# Binding a strand-and-loop patch on a Clostridium C15orf41 family protein

The binder covered a patch of glycine-rich strand and neighbouring loops on a C15orf41 family protein from Clostridium. This surface offered exposed leucine and isoleucine side chains, asparagines able to form hydrogen bonds, and a cluster of lysines.

Target sequence, possibly a single domain: MEYISAEEFLKQSMNIQQEIWNWWKPSKGDLFENDLIGGFGVITGEKKLKNGLIPLLTEGQLRQFIEDKTGCFINTVPFKINTRVDLVNVNKDADGFFERELYHLHENHDLLQAYWKVAIEIAKGEADENRRS

Starting 90-residue minibinder: SIKLKIYTPEELVELHKAAKKLEEETGNPKAKELQELLFDFTPYVMFEGEEPEDEEEKEEYNRLKSRIIELLKELIKETGDEIYKKFLIN

Computed backbone of the complex, before any changes:
């Protein structure tokens, strides 16, 4: 199972890290790294406490984060050497059309990395909004 | 009664380092087990010795705490190292 490394997670600004961490509700099978003493772990049972843990986010978790934060569904469009990730707003505009937001072309069809880049952008936007409120 | 004194991240890290060094130098299986328990204990350190309110977390916290105390007592006997006494209080 592929996941975003703790190193990649920690490279992001603290505000981005905090937005994703606050969203994360640990559940059985979730992967993590121990931030205090190091090492890889897997959540066992229903766990509510996450202090000192860094989530090792999978493609599915990143998709869920994006969908939870935007209310959109993800539509992926493959091209010969790239994949485009679209966020499709399910609410129609005044003319009865679904709105689409073209988000990102990503090389090599690596959905994990594509969703990671989208998730970072969403988390950055959410962090900026929270500071203004 | 004897209680566990791990109230801060720094105390957790300090004890983990001692256990890791002992395992690396001697292969002591109790030092290995202690490292594993401290890994699992990490989320509870921020409670500064208080029990979690959630029943499942409370059970796990007390299980970990009791086993850590037991291992510390045994390591004190086996090694005589004062570092392990630092994390127990009467």
């Amino acid at each position: 199972m592929e996941y975003i490394s703790a190193e990649e997670f920690l490279k992001q600004s603290m505000n981005i890290q905090q937005e994703i961490w606050n969203w994360w509700k640990p559940s059985k099978g979730d992967l993590f790294e121990n931030d205090l003493i190091g090492g890889f772990g897997v959540i066992t049972g229903e766990k509510k406490l996450k202090n000192g843990l860094i989530p090792l986010l999978t493609e599915g978790q990143l998709r869920q984060f994006i969908e939870d934060k935007t209310g959109c569904f993800i539509n992926t469009v493959p091209f010969k050497i790239n994949t485009r990730v679209d966020l499709v707003n399910v609410n129609k505009d005044a003319d009865g059309f679904f709105e689409r937001e073209l988000y990102h072309l990503h090389e090599n069809h690596d959905l994990l990395q594509a969703y990671w880049k989208v998730a970072i952008e969403i988390a950055k936007g959410e962090a900026d909004e929270n500071r203004r409120s | 009664s004897i209680k566990l004194k791990i109230y801060t991240p720094e105390e957790l890290v300090e004890l983990h380092k001692a256990a890791k060094k002992l395992e690396e130098e001697t292969g002591n299986p109790k030092a290995k087990e202690l490292q594993e328990l401290l890994f699992d204990f990490t989320p509870y350190v921020m409670f500064e010795g208080e029990e979690p309110e959630d029943e499942e977390e409370k059970e796990e916290y007390n299980r970990l705490k009791s086993r850590i105390i037991e291992l510390l007592k045994e390591l004190i006997k086996e090694t005589g190292d004062e570092i392990y006494k630092k994390f127990l209080i009467n």

Binder helix 1 rested against target L36 and I37, helix 2 ran from the strands to the loop around target L49, and helix 3 met that loop's backbone. All structures and binding effects here were computational predictions, with no experimental measurements behind them. Each trial altered the binder and was compared with the incumbent, the best design up to that point.

## Trial 1: F47Q and E60D

Binder F47, in helix 2, lay against target L49, while E60, in helix 3, had no lasting target contact. The variant was predicted to bind better and became the incumbent.

Q47 still met L49, and D60 formed a salt bridge with target K47, although binder D54 lost its bridge to target K48. The new charge pair may have helped, as may a more polar side chain at 47, but neither change was tested alone.

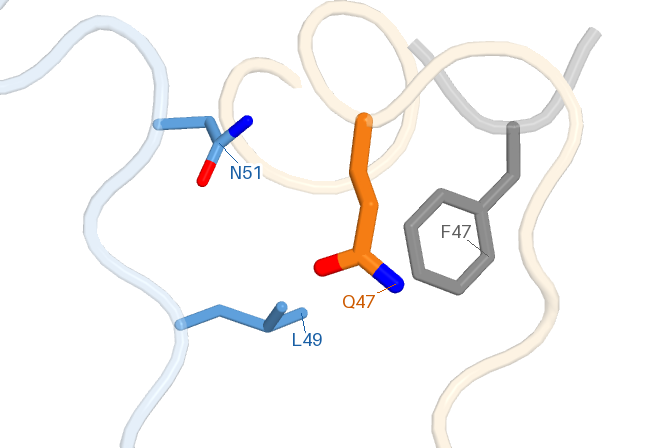
F47Q near target L49 and N51, with the old binder laid onto the new pose; the old side chain is gray, the new one orange and target residues blue. Throughout, dashed lines are the polar contacts of just the one model drawn; only those that persist from model to model count as bonds in the text.

## Trial 2: L12A

Binder L12, in helix 1, leaned on target L36. With alanine there, the predicted effect was strongly negative. A12 only grazed L36, so the shorter side chain probably left a gap in the hydrophobic packing.

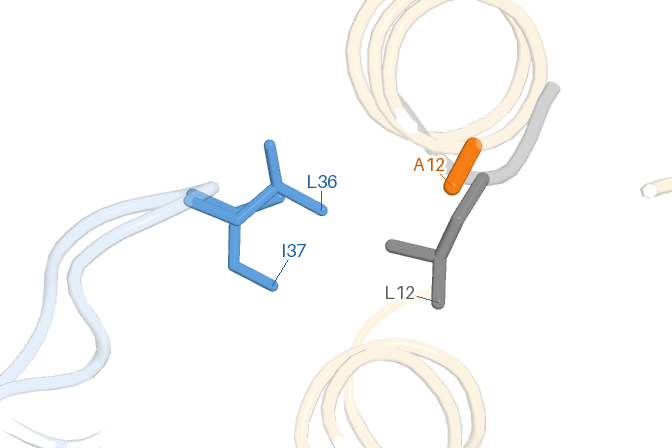
L12A beside target L36 and I37.

## Trial 3: P43H and D60Q

Binder P43, in helix 2, touched target L49 and L53, and D60 paired with target K47. This combination came out far behind in the prediction, and the binder could not be placed reliably. Histidine may have crowded the loop, and glutamine removed the charge needed for a salt bridge; either could have mattered.

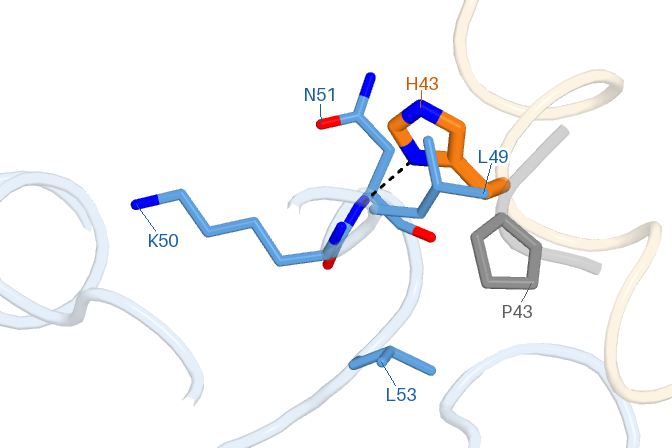
P43H among target L49, K50, N51 and L53.

## Trial 4: P9Y and D60Y

These changes replaced binder P9, which contacted target L36 from helix 1, and D60, the partner of target K47. The pair was computed to be highly unfavorable. No trustworthy binding mode emerged, leaving added bulk and lost charge as possible causes.

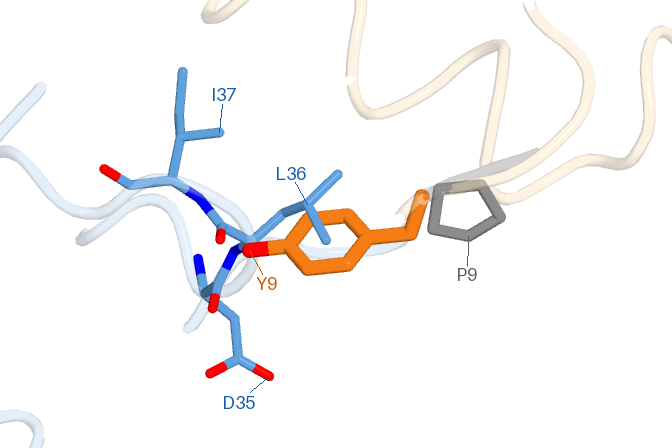
P9Y near target D35, L36 and I37, with the variant laid onto the earlier design's pose.

## Trial 5: M46K

Binder M46, in helix 2, lay over target N51 and G52. Predicted binding was essentially unchanged, and the incumbent stayed. Lysine kept N51 but lost G52, while binder P43 gained a backbone hydrogen bond to N51. One long, flexible side chain apparently served about as well as another.

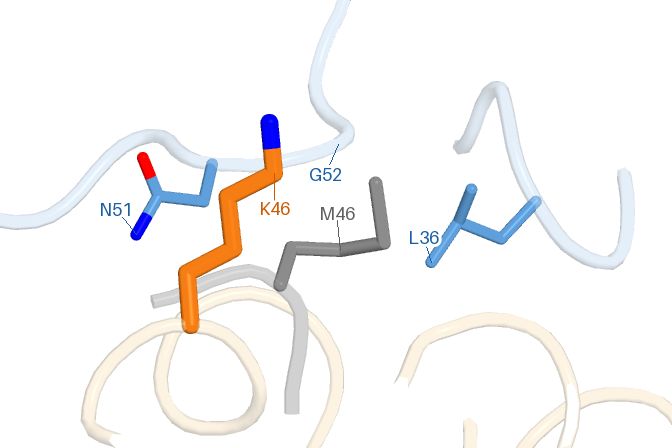
M46K with target L36, N51 and G52.

## Trial 6: P9L and E56I

Binder P9 sat against target L36, and E56, in helix 3, just brushed target G45 and E46. The variant was predicted to bind much worse.

L9 still reached L36, and I56 had no persistent partner. New backbone hydrogen bonds to target N51 appeared, but binder L12 lost L36 and M46 lost N51 and G52. This suggested a shifted fit, which could not be assigned to one change.

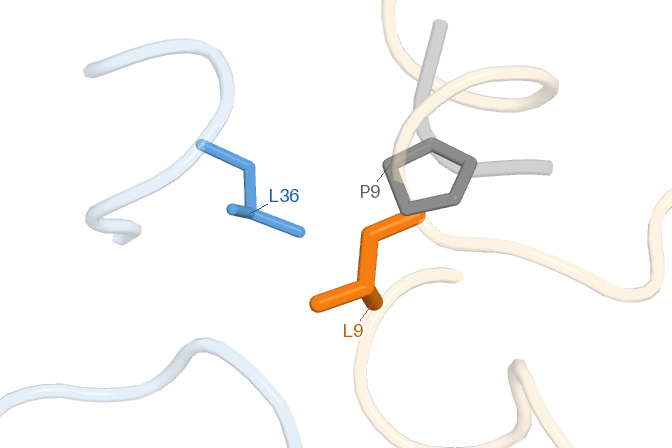
P9L next to target L36.

## Trial 7: V13L

Binder V13 was another helix 1 contact for target L36. Leucine came out level in the prediction and was not kept. It touched L36 and I37 only lightly, so close packing at this position seemed dispensable.

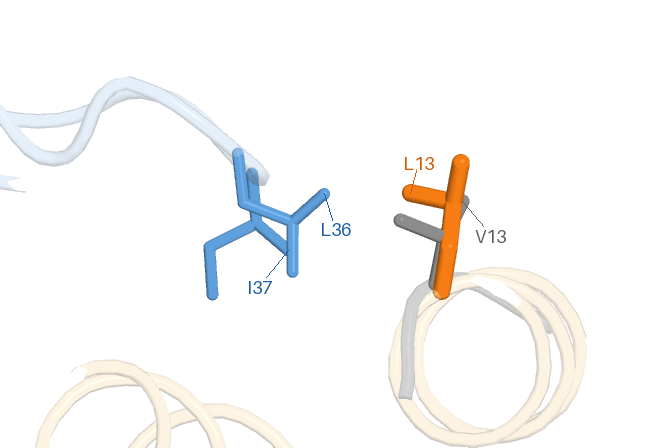
V13L facing target L36 and I37.

## Trial 8: F39Y and E56L

Binder F39, in helix 2, spread across target F32, N34, I37, G39 and G41 and made a backbone hydrogen bond to N34. E56 skimmed target G45 and E46. The predicted effect of changing both was sharply negative, and the binder's position became uncertain. Tyrosine's hydroxyl may have lacked room or a partner, though E56L could also have been responsible.

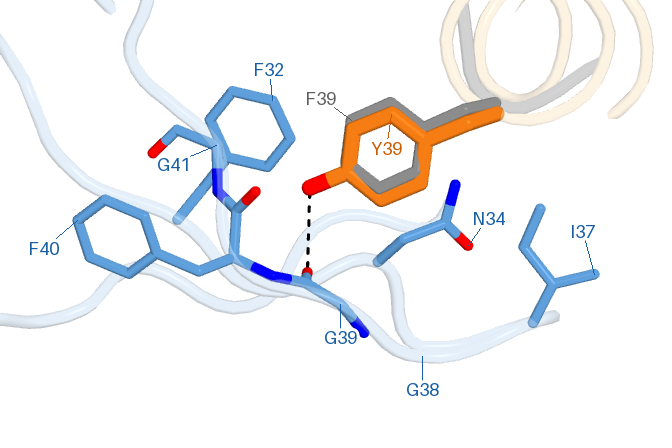
F39Y over target F32, N34 and I37 through G41.

## Trial 9: F39M and Q47K

Binder F39 covered the strand patch, and Q47 adjoined target L49. This variant fell far behind in the prediction, with no dependable placement on the target. Methionine gave up a rigid ring, and lysine brought positive charge toward a lysine-rich loop, so both were plausible liabilities.

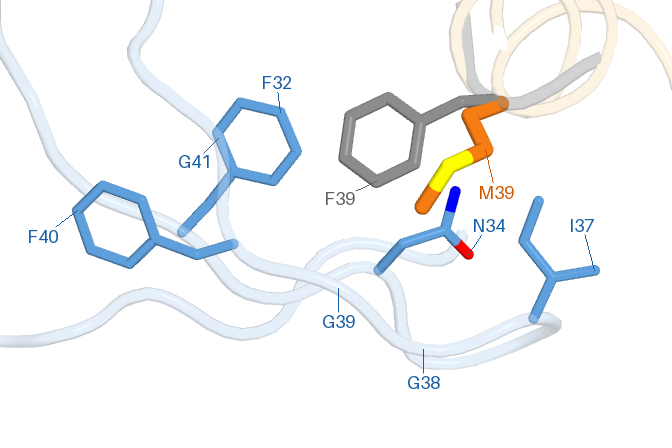
F39M near target F32, N34 and I37 through G41, with the variant laid onto the earlier design's pose.

## Trial 10: F39D and E56V

The residues replaced were binder F39, on the strand patch, and E56, at the fringe near target G45 and E46. Binding was predicted to be much worse, and the model settled on no clear arrangement. Burying aspartate against target F32 and I37 would probably be costly, but E56V was not separated from it.

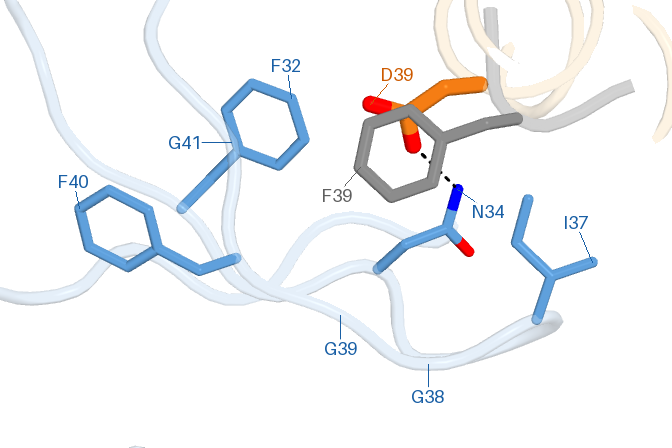
F39D by target F32, N34 and I37 through G41.

## Trial 11: F39L

Here binder F39, with its contacts from target F32 to G41, was changed alone. The predicted effect was about neutral, so phenylalanine stayed.

L39 retained F32, N34, I37 and the backbone hydrogen bond, but not the glycines. Binder D40 gained hydrogen bonds to target T44 and a salt bridge to target K47, perhaps compensating, so the ring appeared replaceable. Binder L12 also lost L36, which suggested that this contact alone did not explain the L12A result.

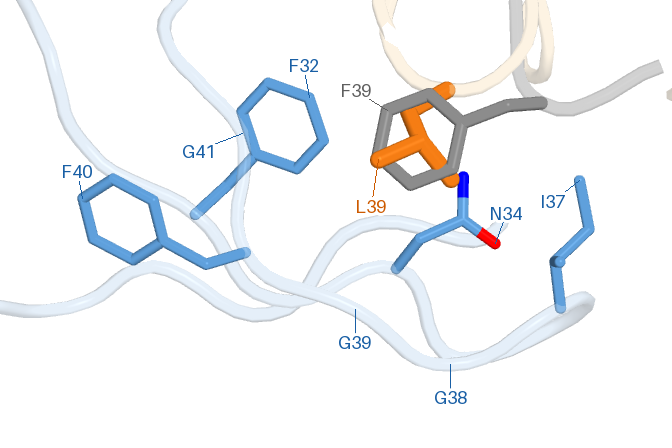
F39L against target F32, N34 and I37 through G41.

## Trial 12: M46Y

Binder M46 contacted target N51 and G52. Tyrosine came out ahead in the prediction, and this design became the incumbent.

Y46 covered the same residues, while binder P52 gained contact with target L49, and binder D54 and E57 with target K48. A flat, rigid ring may have fitted the asparagine-glycine stretch better and helped seat the binder along the loop.

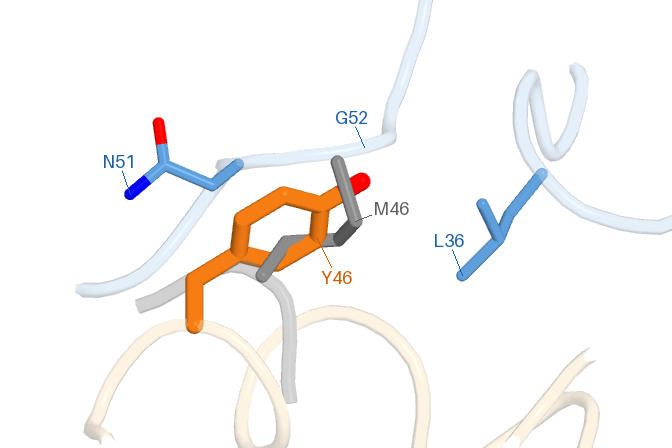
M46Y alongside target L36, N51 and G52.

## Trial 13: Y46K and E57D

Binder Y46 covered target N51 and G52. E57, in helix 3, lay along target K47, K48 and L49 and hydrogen-bonded to the backbone of the latter two. Together the changes were computed to be unfavorable.

Binder K46 held only N51, and D57 kept the hydrogen bonds but lost K47. Since lysine had merely matched methionine at 46, losing the ring could have been enough.

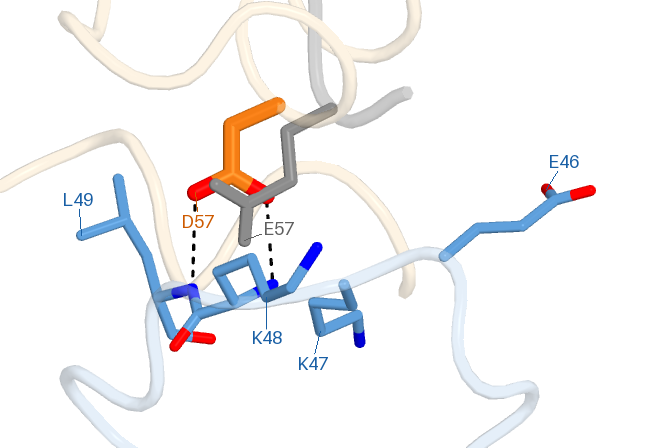
E57D near target E46, K47, K48 and L49.

## Trial 14: Y46K and L72S

Binder Y46 rested on target N51 and G52, whereas L72, in helix 3, had no regular target contact. The variant was predicted to bind worse. Binder K46 met target L49 instead, and S72 stayed off the interface. Loss of the ring was again a likely cause, although serine might have weakened the binder's own packing.

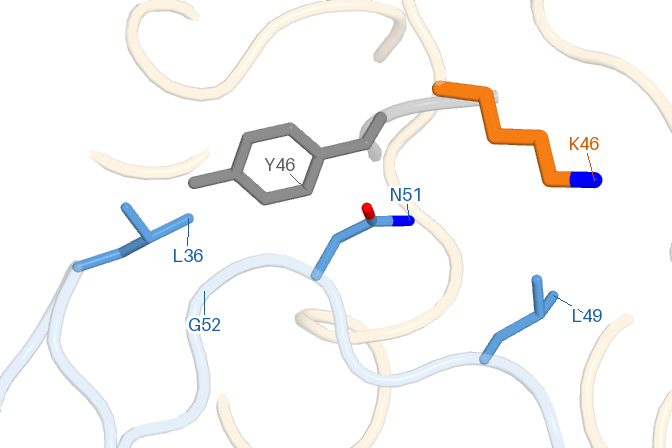
Y46K with target L36, L49, N51 and G52.

## Trial 15: F39M

Binder F39 still spanned the strand patch around target F32 and I37. Methionine alone had a negative predicted effect. It kept the hydrogen bond to target N34 and every partner except G41. Leucine had touched less without a penalty, so the contacts did not explain this; methionine's greater flexibility might.

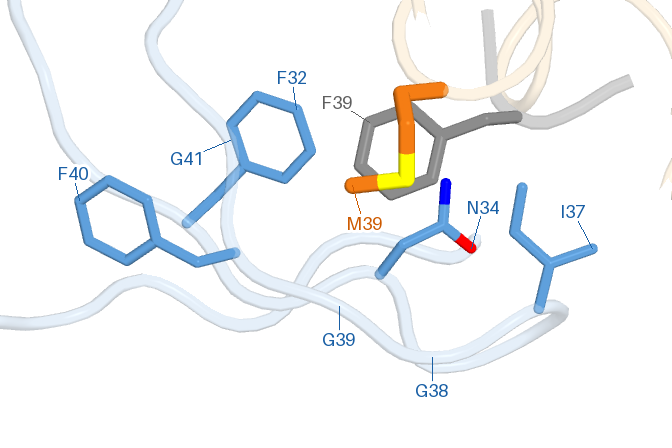
F39M over target F32, N34 and I37 through G41.

## Trial 16: D40E and Y46K

Binder D40, in helix 2, had no stable target partner, and Y46 lay across target N51 and G52. The pair came out behind in the prediction. E40 found no partner either, binder K46 scarcely reached N51, and binder D54 lost target K48. Y46K, shared with the similar results of trials 13 and 14, was the likelier cause.

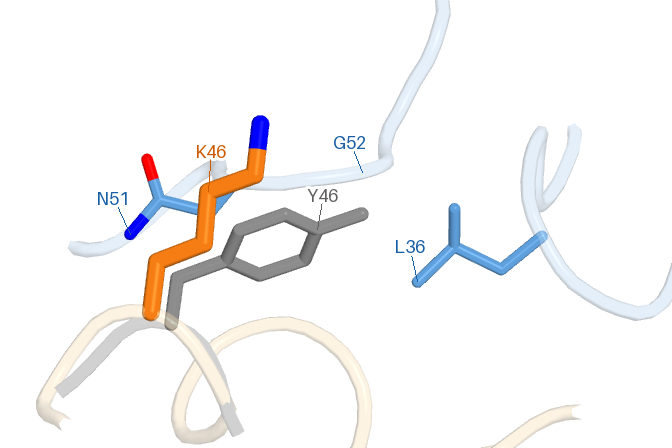
Y46K near target L36, N51 and G52.

## Trial 17: V13I and F39M

Binder V13 touched target L36, and F39 occupied the strand patch. This combination was computed to be strongly unfavorable.

I13 kept L36, while M39 exchanged target G41 for F40. The drop exceeded that of F39M alone, suggesting that isoleucine added a cost in this background, though the contacts did not show why.

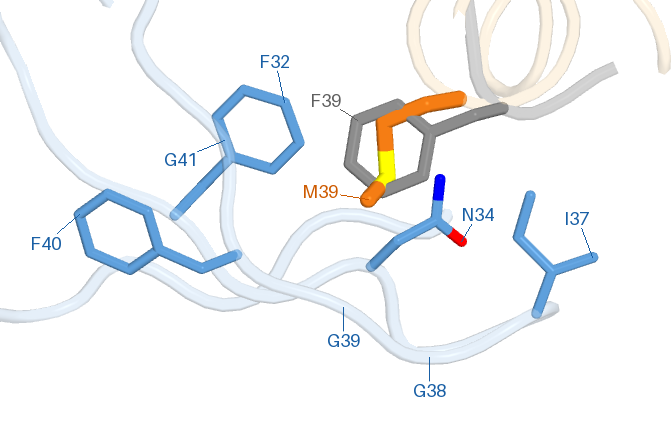
F39M among target F32, N34 and I37 through G41.

## Trial 18: E53D

Binder E53, in the loop before helix 3, made no consistent contact with the target. Predicted binding hardly moved, and the incumbent stayed. D53 also remained off the interface with the same charge, which probably explained the indifference.

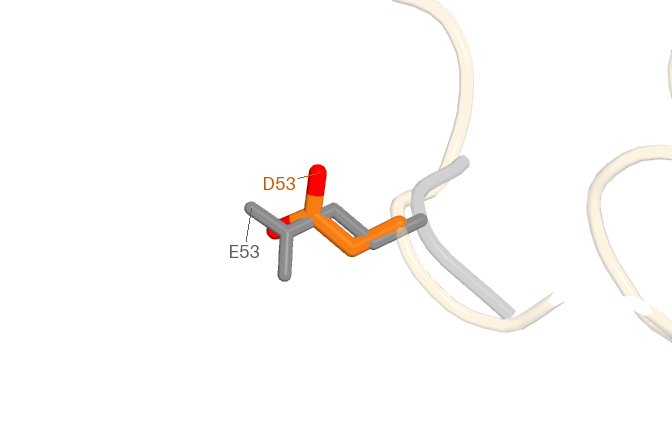
E53D, with no target residue close enough to be drawn.

## The resulting design

The best design was that of trial 12, carrying F47Q, E60D and M46Y. It was predicted to bind far better than the start, with a confidently modelled interface.

Final sequence: SIKLKIYTPEELVELHKAAKKLEEETGNPKAKELQELLFDFTPYVYQEGEEPEDEEEKEDYNRLKSRIIELLKELIKETGDEIYKKFLIN

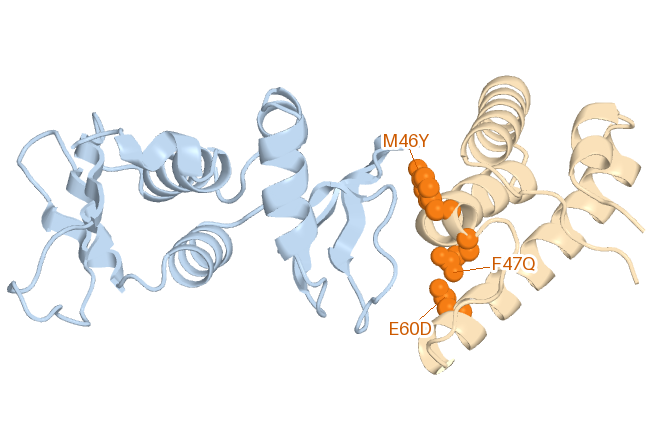
The final complex, with the target pale blue, the binder pale orange and the side chains that differ from the start as orange spheres.

## What the predictions favored

On the strand patch around target F32, N34 and I37, the predictions favored phenylalanine or leucine at binder 39. Methionine was unfavorable, and tyrosine and aspartate appeared only in pairs that fared poorly. Against target L36, they favored keeping binder L12 over shrinking it. Binder 13 tolerated valine or leucine, while isoleucine was suspect.

Along the target loop, binder 46 did best with tyrosine over N51 and G52, ahead of methionine or lysine. Glutamine at binder 47 and aspartate at 60 were favored together, although the D60 salt bridge was not among the final model's steady contacts. Hydrogen bonds from binder T42 to target N34, and from binder E57 to the backbone of target K48 and L49, persisted from start to finish.

The predictions also gave reason to avoid larger residues at binder P9 and P43, hydrophobic ones at E56, lysine at Q47 and uncharged ones at D60. Each was tried only alongside another change, so these cautions remained tentative.